# Side-chain changes in a minibinder for a DNA-repair methyltransferase

Target, methylated-DNA--protein-cysteine methyltransferase from Ectothiorhodospiraceae: MTSPWRCTLETPIGRLVLSGDDRALNGVAWVEGADGHSESCRHPLAERACTRLSAWFADPRTPLDLPLAPSGTPYQQRVWSLLRTIPAGQSQTYGELAERLGSAPRAVGGACAANPLLLLIPCHRVVARQGLGGFSAGVGREGSLALKRWLLDHESSLRS

Starting binder, 70 residues: MPPPPRFLLDFVLDFARAVAAGEPATDDESDQARALFRRYGQFLTEDERRLVARQLDVYERERRARRARQ

Predicted complex (target, then binder):
Amino acid sequence: MTSPWRCTLETPIGRLVLSGDDRALNGVAWVEGADGHSESCRHPLAERACTRLSAWFADPRTPLDLPLAPSGTPYQQRVWSLLRTIPAGQSQTYGELAERLGSAPRAVGGACAANPLLLLIPCHRVVARQGLGGFSAGVGREGSLALKRWLLDHESSLRS
Amino acid sequence: MPPPPRFLLDFVLDFARAVAAGEPATDDESDQARALFRRYGQFLTEDERRLVARQLDVYERERRARRARQ
Repeated sequence: MTSPWRCTLETPIGRLVLSGDDRALNGVAWVEGADGHSESCRHPLAERACTRLSAWFADPRTPLDLPLAPSGTPYQQRVWSLLRTIPAGQSQTYGELAERLGSAPRAVGGACAANPLLLLIPCHRVVARQGLGGFSAGVGREGSLALKRWLLDHESSLRS
Repeated sequence: MPPPPRFLLDFVLDFARAVAAGEPATDDESDQARALFRRYGQFLTEDERRLVARQLDVYERERRARRARQ
């Protein structure tokens, strides 16, 4: 039996909605302009996730080694696993990832758009050859490119 | 309507300032800045709104010129 949970976390970028079960997180979504309702959760994994993410906003070198169970196709899982190897403060292009996967840049972009775990699967670290490219943060599509820039800037601000 | 997180307003202002300085910007950035300006422009000062509106127009003129050149 699993014990599904959901909670909110207030962050410098606004509100995140986290979800999971006894074994893993399955969702992290950004909610632009939420009504201000918070939802606490006493589940041990939820508390660990909130603590680790809060630490990451303070220091982007903080490891985000939480257990994840994203739902997706085998191809999407391959892309997401590869994304997790990109360190904070670094980026790769869609073309570079496509080459590493034996795939096409448009297909990589589709997998990034389907990412259910904002930040924990770091699709914000995938950029276009010129500029940021696209970005889907799930909920709150207005502002998603601004969010991508903020995340990249945050991760690069601690590079010395 | 509640004010947005500050970084959204900063994105709009940064876009406008980049265009004013002749720095590179993309169509996607312009589209995002326009959407945010339409939704949250009331939280900018009057001077800031005038700057943003002006630079969105400047960018759109350049976009049209690029399309005409193919």

The site centred on a target helix running from Ser144 to Trp150 and the preceding loop, which carried Glu142 and Gly143. The target's Ile13, Trp30 and Glu32 lay nearby. The binder faced this surface with its first two helices and its N-terminal loop.

All structures and binding outcomes here were computed, not measured. Each variant was made from the working design, the best so far, and replaced it only if predicted binding improved.

## 1. Phe11Leu

Phe11Leu greatly reduced predicted binding. In the binder's first helix, Phe11 had rested against target Leu145, Ala146 and Arg149, and the variant had no reliable pose. Leucine is also hydrophobic, but may have been too small to cover that surface.

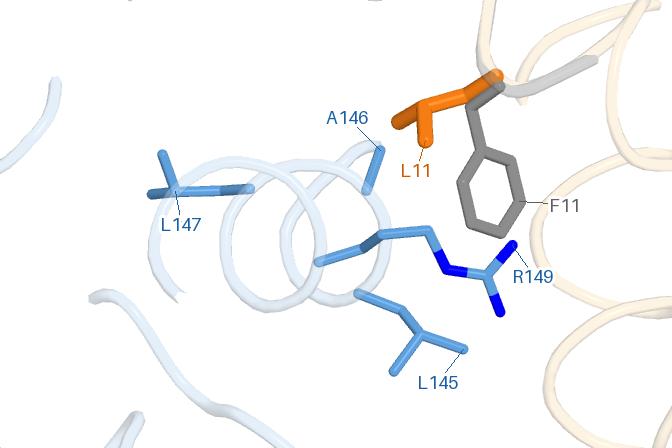
Phe11Leu overlaid on the earlier pose near target Leu145, Ala146 and Arg149, with the old side chain gray, the new one orange and target residues blue. The close-ups each come from a single predicted structure, whose polar contacts are dashed; some don't hold up in repeat predictions, and the text doesn't count them.

## 2. Asp28Leu and Arg39Leu

With Asp28Leu and Arg39Leu, both in the second helix, predicted binding fell sharply. Asp28 had only grazed target Gly133 and Leu145, whereas Arg39 had formed a salt bridge with target Glu142. No dependable pose remained. Losing the charge pair was a plausible cause, though neither change was tested alone.

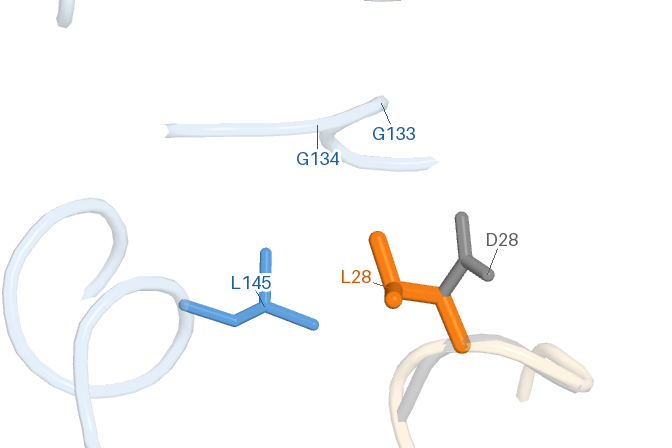
Asp28Leu overlaid on the earlier pose, beside target Gly133, Gly134 and Leu145.

## 3. Gln32Glu and Arg39Lys

Gln32Glu with Arg39Lys improved predicted binding and became the working design. Binder Gln32 had hydrogen-bonded to the backbone of target Gly143, Ser144 and Leu145. Glutamate bonded to Ser144, Leu145 and Ala146 instead, still lying against Gly143 and Leu145. The first turn of a helix exposes backbone NH groups and a partial positive charge, which suit a carboxylate.

Binder Lys39 kept the salt bridge to target Glu142 and added one to target Glu32. Either change, or both, could have supplied the gain.

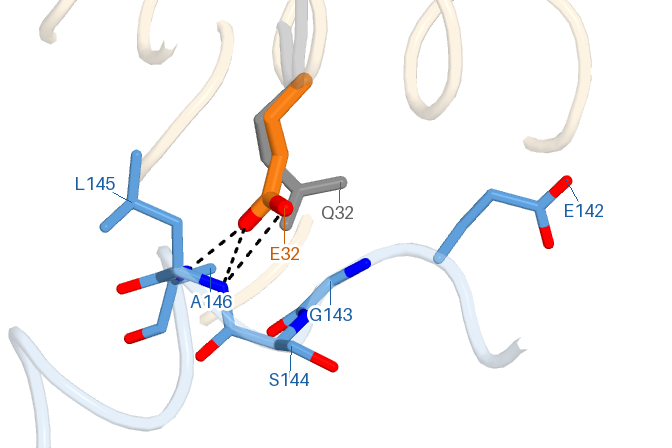
Gln32Glu with the target stretch from Glu142 to Ala146.

## 4. Leu8Phe and Lys39Arg

Predicted binding was reduced by Leu8Phe with Lys39Arg. Binder Leu8 had brushed target Gly143 and Ala146, while phenylalanine packed against both, plus target Trp30 and Glu32. Arginine retained both of lysine's salt bridges. Elsewhere, binder Glu29 gained a salt bridge to target Arg149, and binder Pro5 lost contact with target Ile13. The added contacts did not add up to a better design, and the cause was unclear.

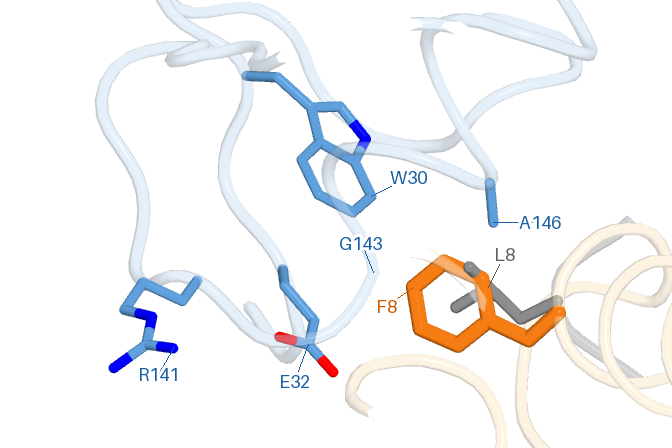
Leu8Phe among target Trp30, Glu32, Gly143 and Ala146.

## 5. Leu36Glu

Leu36Glu lowered predicted binding. In the second helix, Leu36 had packed against target Glu142 and Gly143. Glutamate gave that up and put a negative charge near target Glu32, probably causing repulsion. Binder Phe7 also lost contact with target Trp30.

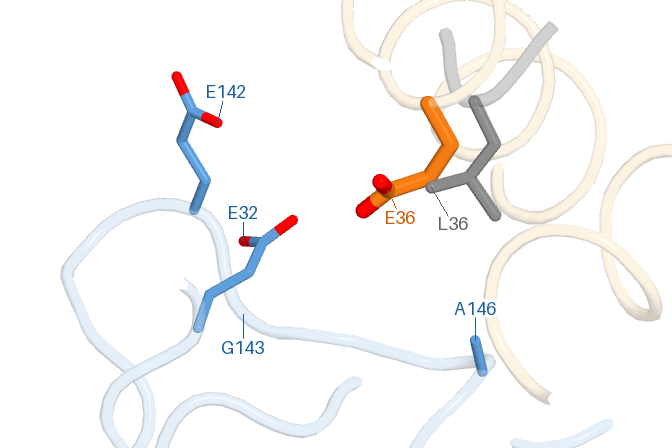
Leu36Glu near target Glu32, Glu142 and Gly143.

## 6. Pro5Ala and Lys39Leu

Pro5Ala and Lys39Leu together brought a large reduction in predicted binding. Binder Pro5 had touched target Ile13, and Lys39 had bridged the two target glutamates, but neither replacement kept a steady contact. The pose shifted, and binder Asp14 lost its salt bridge to target Arg149. Leucine's lack of charge may again have mattered, but the loss of proline could also have contributed.

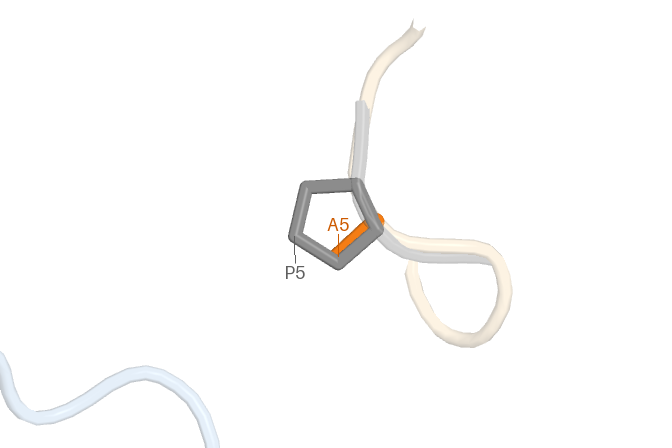
Pro5Ala, with the old binder overlaid on the new pose and no target residue near enough to draw.

## 7. Leu36Thr and Lys39Ile

The variant carrying Leu36Thr and Lys39Ile had much lower predicted binding. It could not be placed with confidence. Binder Leu36's packing and Lys39's salt bridges had both involved target Glu142, so this pair probably undermined the hold on that loop twice over. Both replacements were also beta-branched, a shape that helices accommodate less readily.

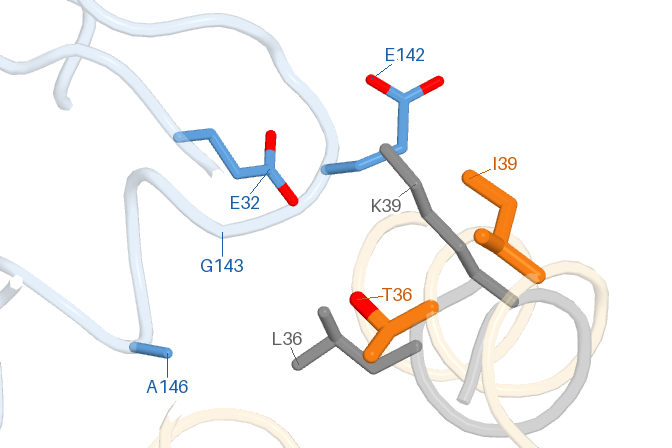
Leu36Thr and Lys39Ile with target Glu32, Glu142 and Gly143.

## 8. Phe7Gln and Tyr40Leu

Combining Phe7Gln with Tyr40Leu reduced predicted binding severely. In the first helix, Phe7 had nestled among target Ile13, Trp30, Ala146, Leu147 and Trp150, while binder Tyr40 had only skimmed target Glu32. No convincing pose emerged. A polar amide in that hydrophobic pocket seemed the likelier problem, although the pair left this unproven.

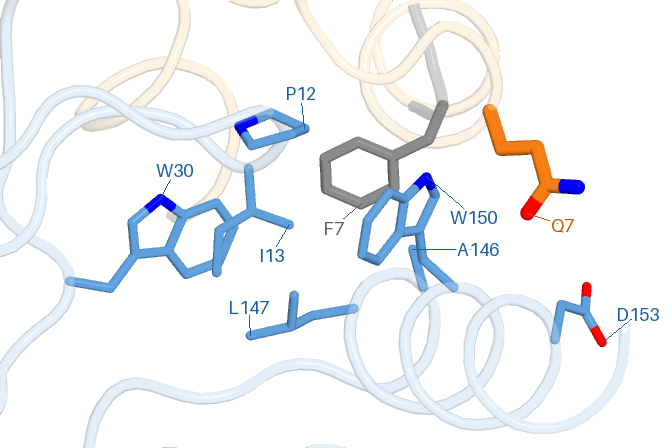
Phe7Gln among target Ile13, Trp30, Ala146, Leu147 and Trp150.

## 9. Leu36Asn

Predicted binding declined with Leu36Asn. Asparagine lost leucine's packing on target Glu142 and Gly143 and made only glancing contact with target Glu32. Binder Lys39 also lost its bridge to Glu142. Since this replacement was neutral, the position seemed to need nonpolar packing as well as freedom from negative charge.

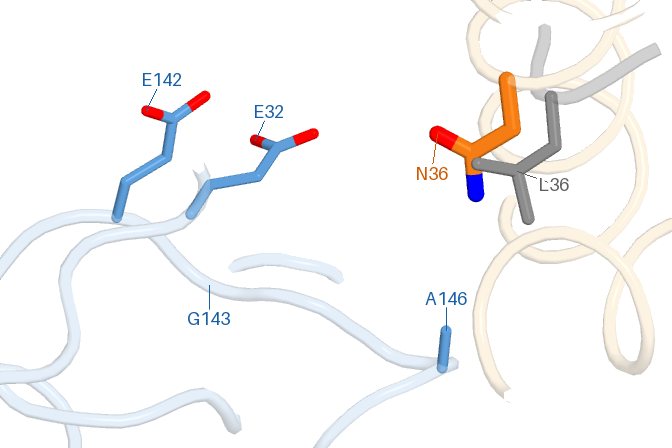
Leu36Asn beside target Glu32, Glu142 and Gly143.

## 10. Asp10Ala

Asp10Ala, in the first helix, left predicted binding reduced. Aspartate had lightly touched target Arg149, and alanine made no lasting contact, although binder Glu32 gained a hydrogen bond to the backbone of target Gly143. The acid may have helped by attracting the arginine even without a salt bridge.

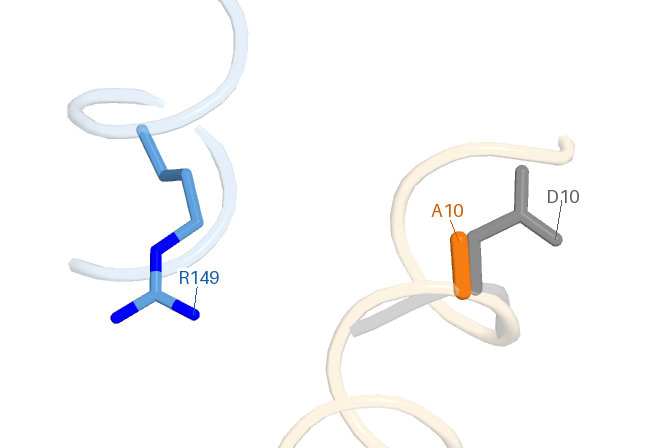
Asp10Ala near target Arg149.

## 11. Phe11Trp and Ser30Ala

Predicted binding improved with Phe11Trp and Ser30Ala, and both changes entered the working design. Binder Phe11 had been packing on target Leu145 and Ala146, and tryptophan extended this to Leu132 and Arg149. A benefit from the broader ring would fit the earlier loss with leucine. Binder position 30 had no steady target contact before or after, but alanine may have stabilized the second helix, so the credit could not be divided.

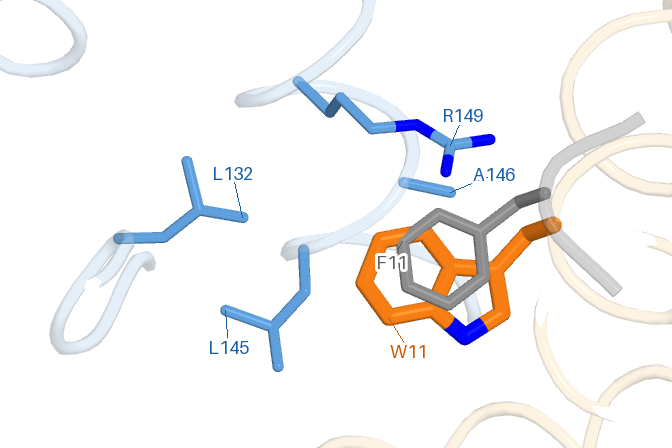
Phe11Trp with target Leu132, Leu145, Ala146 and Arg149.

## 12. Leu36Phe

Leu36Phe caused a steep drop in predicted binding. Where leucine had fitted against target Glu142 and Gly143, phenylalanine yielded no trustworthy pose. The rigid ring was probably too bulky for a spot so close to the target backbone. Hydrophobicity alone was evidently not enough.

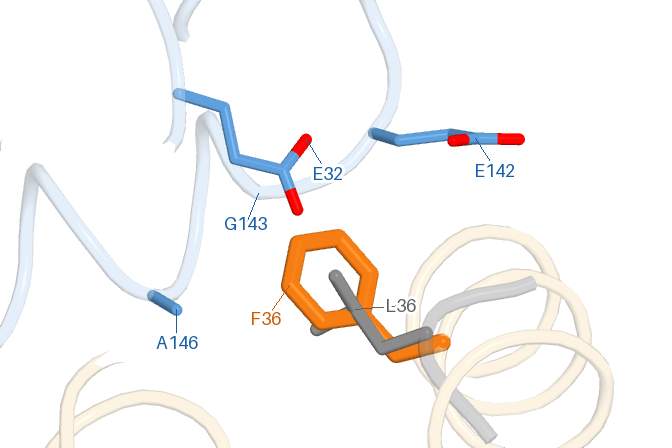
Leu36Phe near target Glu32, Glu142 and Gly143.

## 13. Phe7Leu

Predicted binding was greatly reduced by Phe7Leu, which left the binder's placement uncertain. Leucine kept the nonpolar character of the position but lacked the flat ring that had contacted target Trp30 and Trp150. The pocket appeared to need phenylalanine's size, its aromatic character or both.

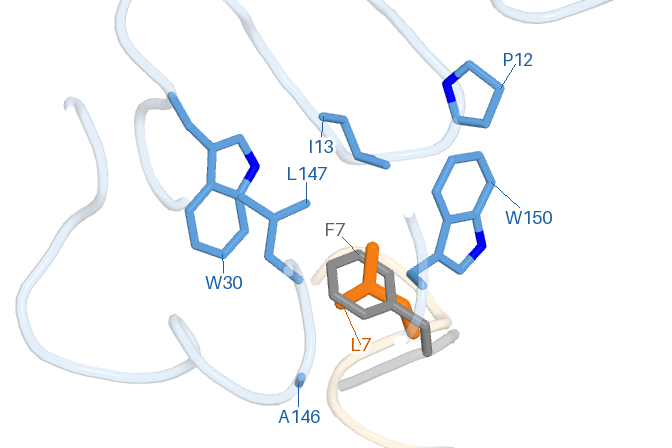
Phe7Leu with target Ile13, Trp30, Leu147 and Trp150.

## 14. Met1Gln

Met1Gln improved predicted binding and was carried into the working design. At the binder's N-terminus, methionine had made no steady contact, and glutamine just reached target Glu32. So faint a contact did little to explain the gain.

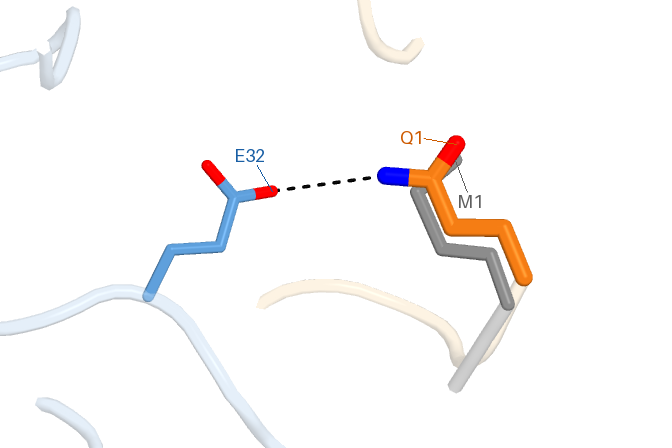
Met1Gln near target Glu32.

## 15. Pro3Lys

Pro3Lys, in the same binder loop, reduced predicted binding. Neither residue held a contact with the target, and binder Glu32 gained a hydrogen bond to the backbone of target Gly143. The contacts did not account for the decline, though losing proline may have loosened the loop.

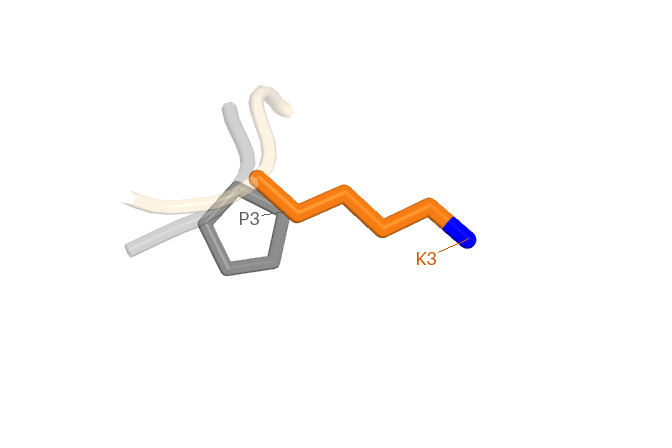
Pro3Lys, with no target residue close enough to be shown.

## 16. Phe7Gln and Asp10Thr

With Phe7Gln and Asp10Thr, predicted binding was far lower, and no reliable pose was found. The pair removed both the ring from the target's hydrophobic pocket and the acid from beside target Arg149. Changing either position alone had already been costly, so both may have contributed.

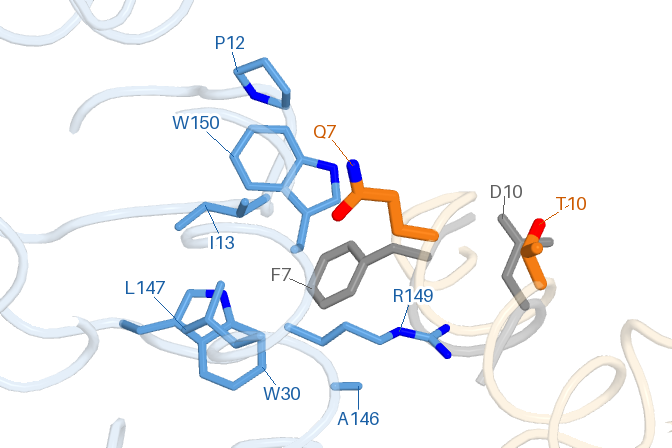
Phe7Gln and Asp10Thr overlaid on the earlier pose, with target Ile13, Trp30, Arg149 and Trp150.

## 17. Glu32Leu

The binder change Glu32Leu sharply reduced predicted binding and gave no dependable pose. Leucine could not accept the hydrogen bonds that glutamate had made with the backbone of target Ser144, Leu145 and Ala146. Covering those NH groups without giving them a partner was probably costly.

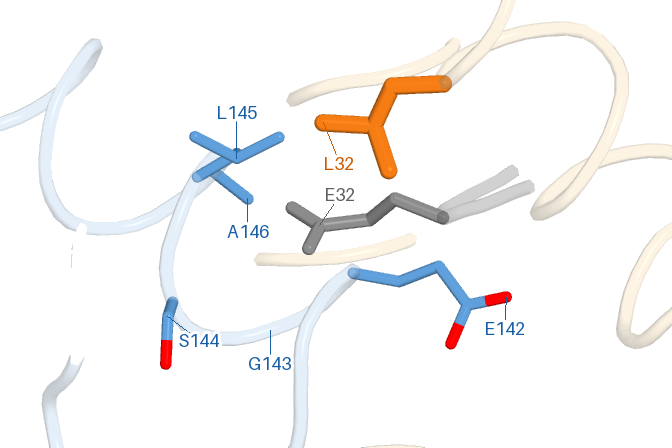
Binder Glu32Leu with the target stretch from Glu142 to Ala146.

## 18. Leu8Tyr and Glu32Ile

A large fall in predicted binding followed the binder changes Leu8Tyr and Glu32Ile. Again the pose was unresolved. Isoleucine, like leucine, could not cap the target helix, which might have sufficed to explain the result. Tyrosine also added bulk where Leu8 had lain against target Gly143, but its own effect was unknown.

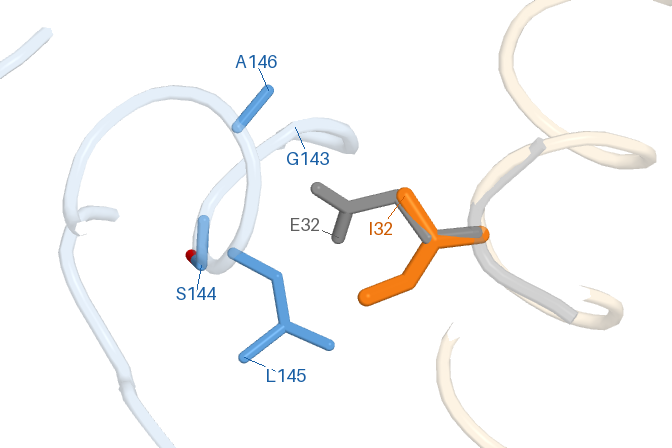
Binder Glu32Ile overlaid on the earlier pose, with target Gly143, Ser144, Leu145 and Ala146.

## 19. Phe7Lys

Phe7Lys reduced predicted binding by a wide margin, and no confident placement survived. Taking over phenylalanine's position among target Ile13, Trp30, Leu147 and Trp150 would have meant losing the ring's packing and burying a charge in nonpolar surroundings.

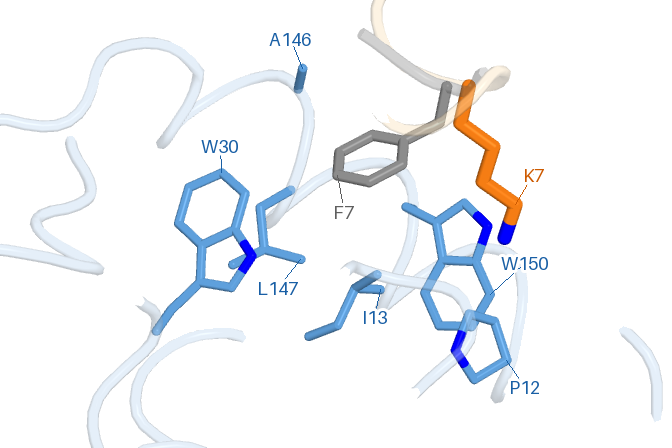
Phe7Lys overlaid on the earlier pose, among target Ile13, Trp30, Leu147 and Trp150.

## The final design

The best design was variant 14, which carried Met1Gln, Phe11Trp, Ser30Ala, Gln32Glu and Arg39Lys. Its predicted binding was greatly improved over the start, and its interface was modelled with confidence.

Final binder: QPPPPRFLLDWVLDFARAVAAGEPATDDEADEARALFRKYGQFLTEDERRLVARQLDVYERERRARRARQ

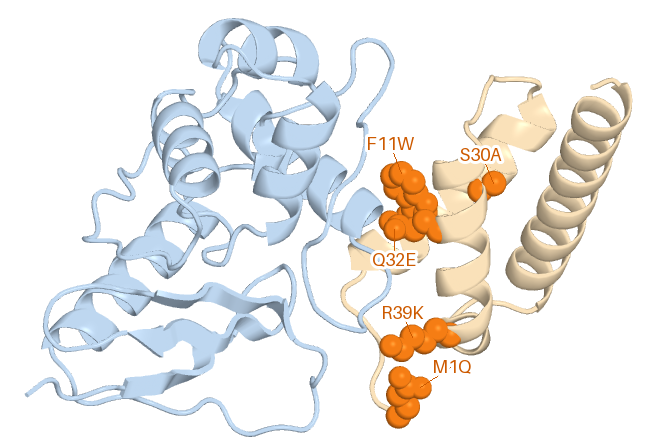
The final complex, with the target pale blue, the binder pale orange and side chains that differ from the start as orange spheres.

## What this target wants from a binder

On the binder's first helix, the predictions favored two aromatic residues: phenylalanine at 7, in the pocket lined by target Ile13, Trp30, Ala146, Leu147 and Trp150, and a broad ring at 11, tryptophan in the best design, over target Leu132, Leu145, Ala146 and Arg149. Aspartates at binder positions 10 and 14 complemented that arginine.

On the second helix, they favored a hydrogen-bond acceptor at 32, glutamate in the best design, to cap the target helix. Leucine suited position 36, against target Glu142 and Gly143, and a positive charge suited 39, where lysine reached both target Glu32 and Glu142.

The predictions argued against leucine at binder positions 7 or 11, polar or charged residues at 7, nonpolar ones at 32, and acidic, small polar or bulky aromatic ones at 36. Removing the charge at 39, enlarging Leu8 and replacing Pro5 also fared poorly, though only alongside other changes, while replacing Pro3 was unfavorable by itself.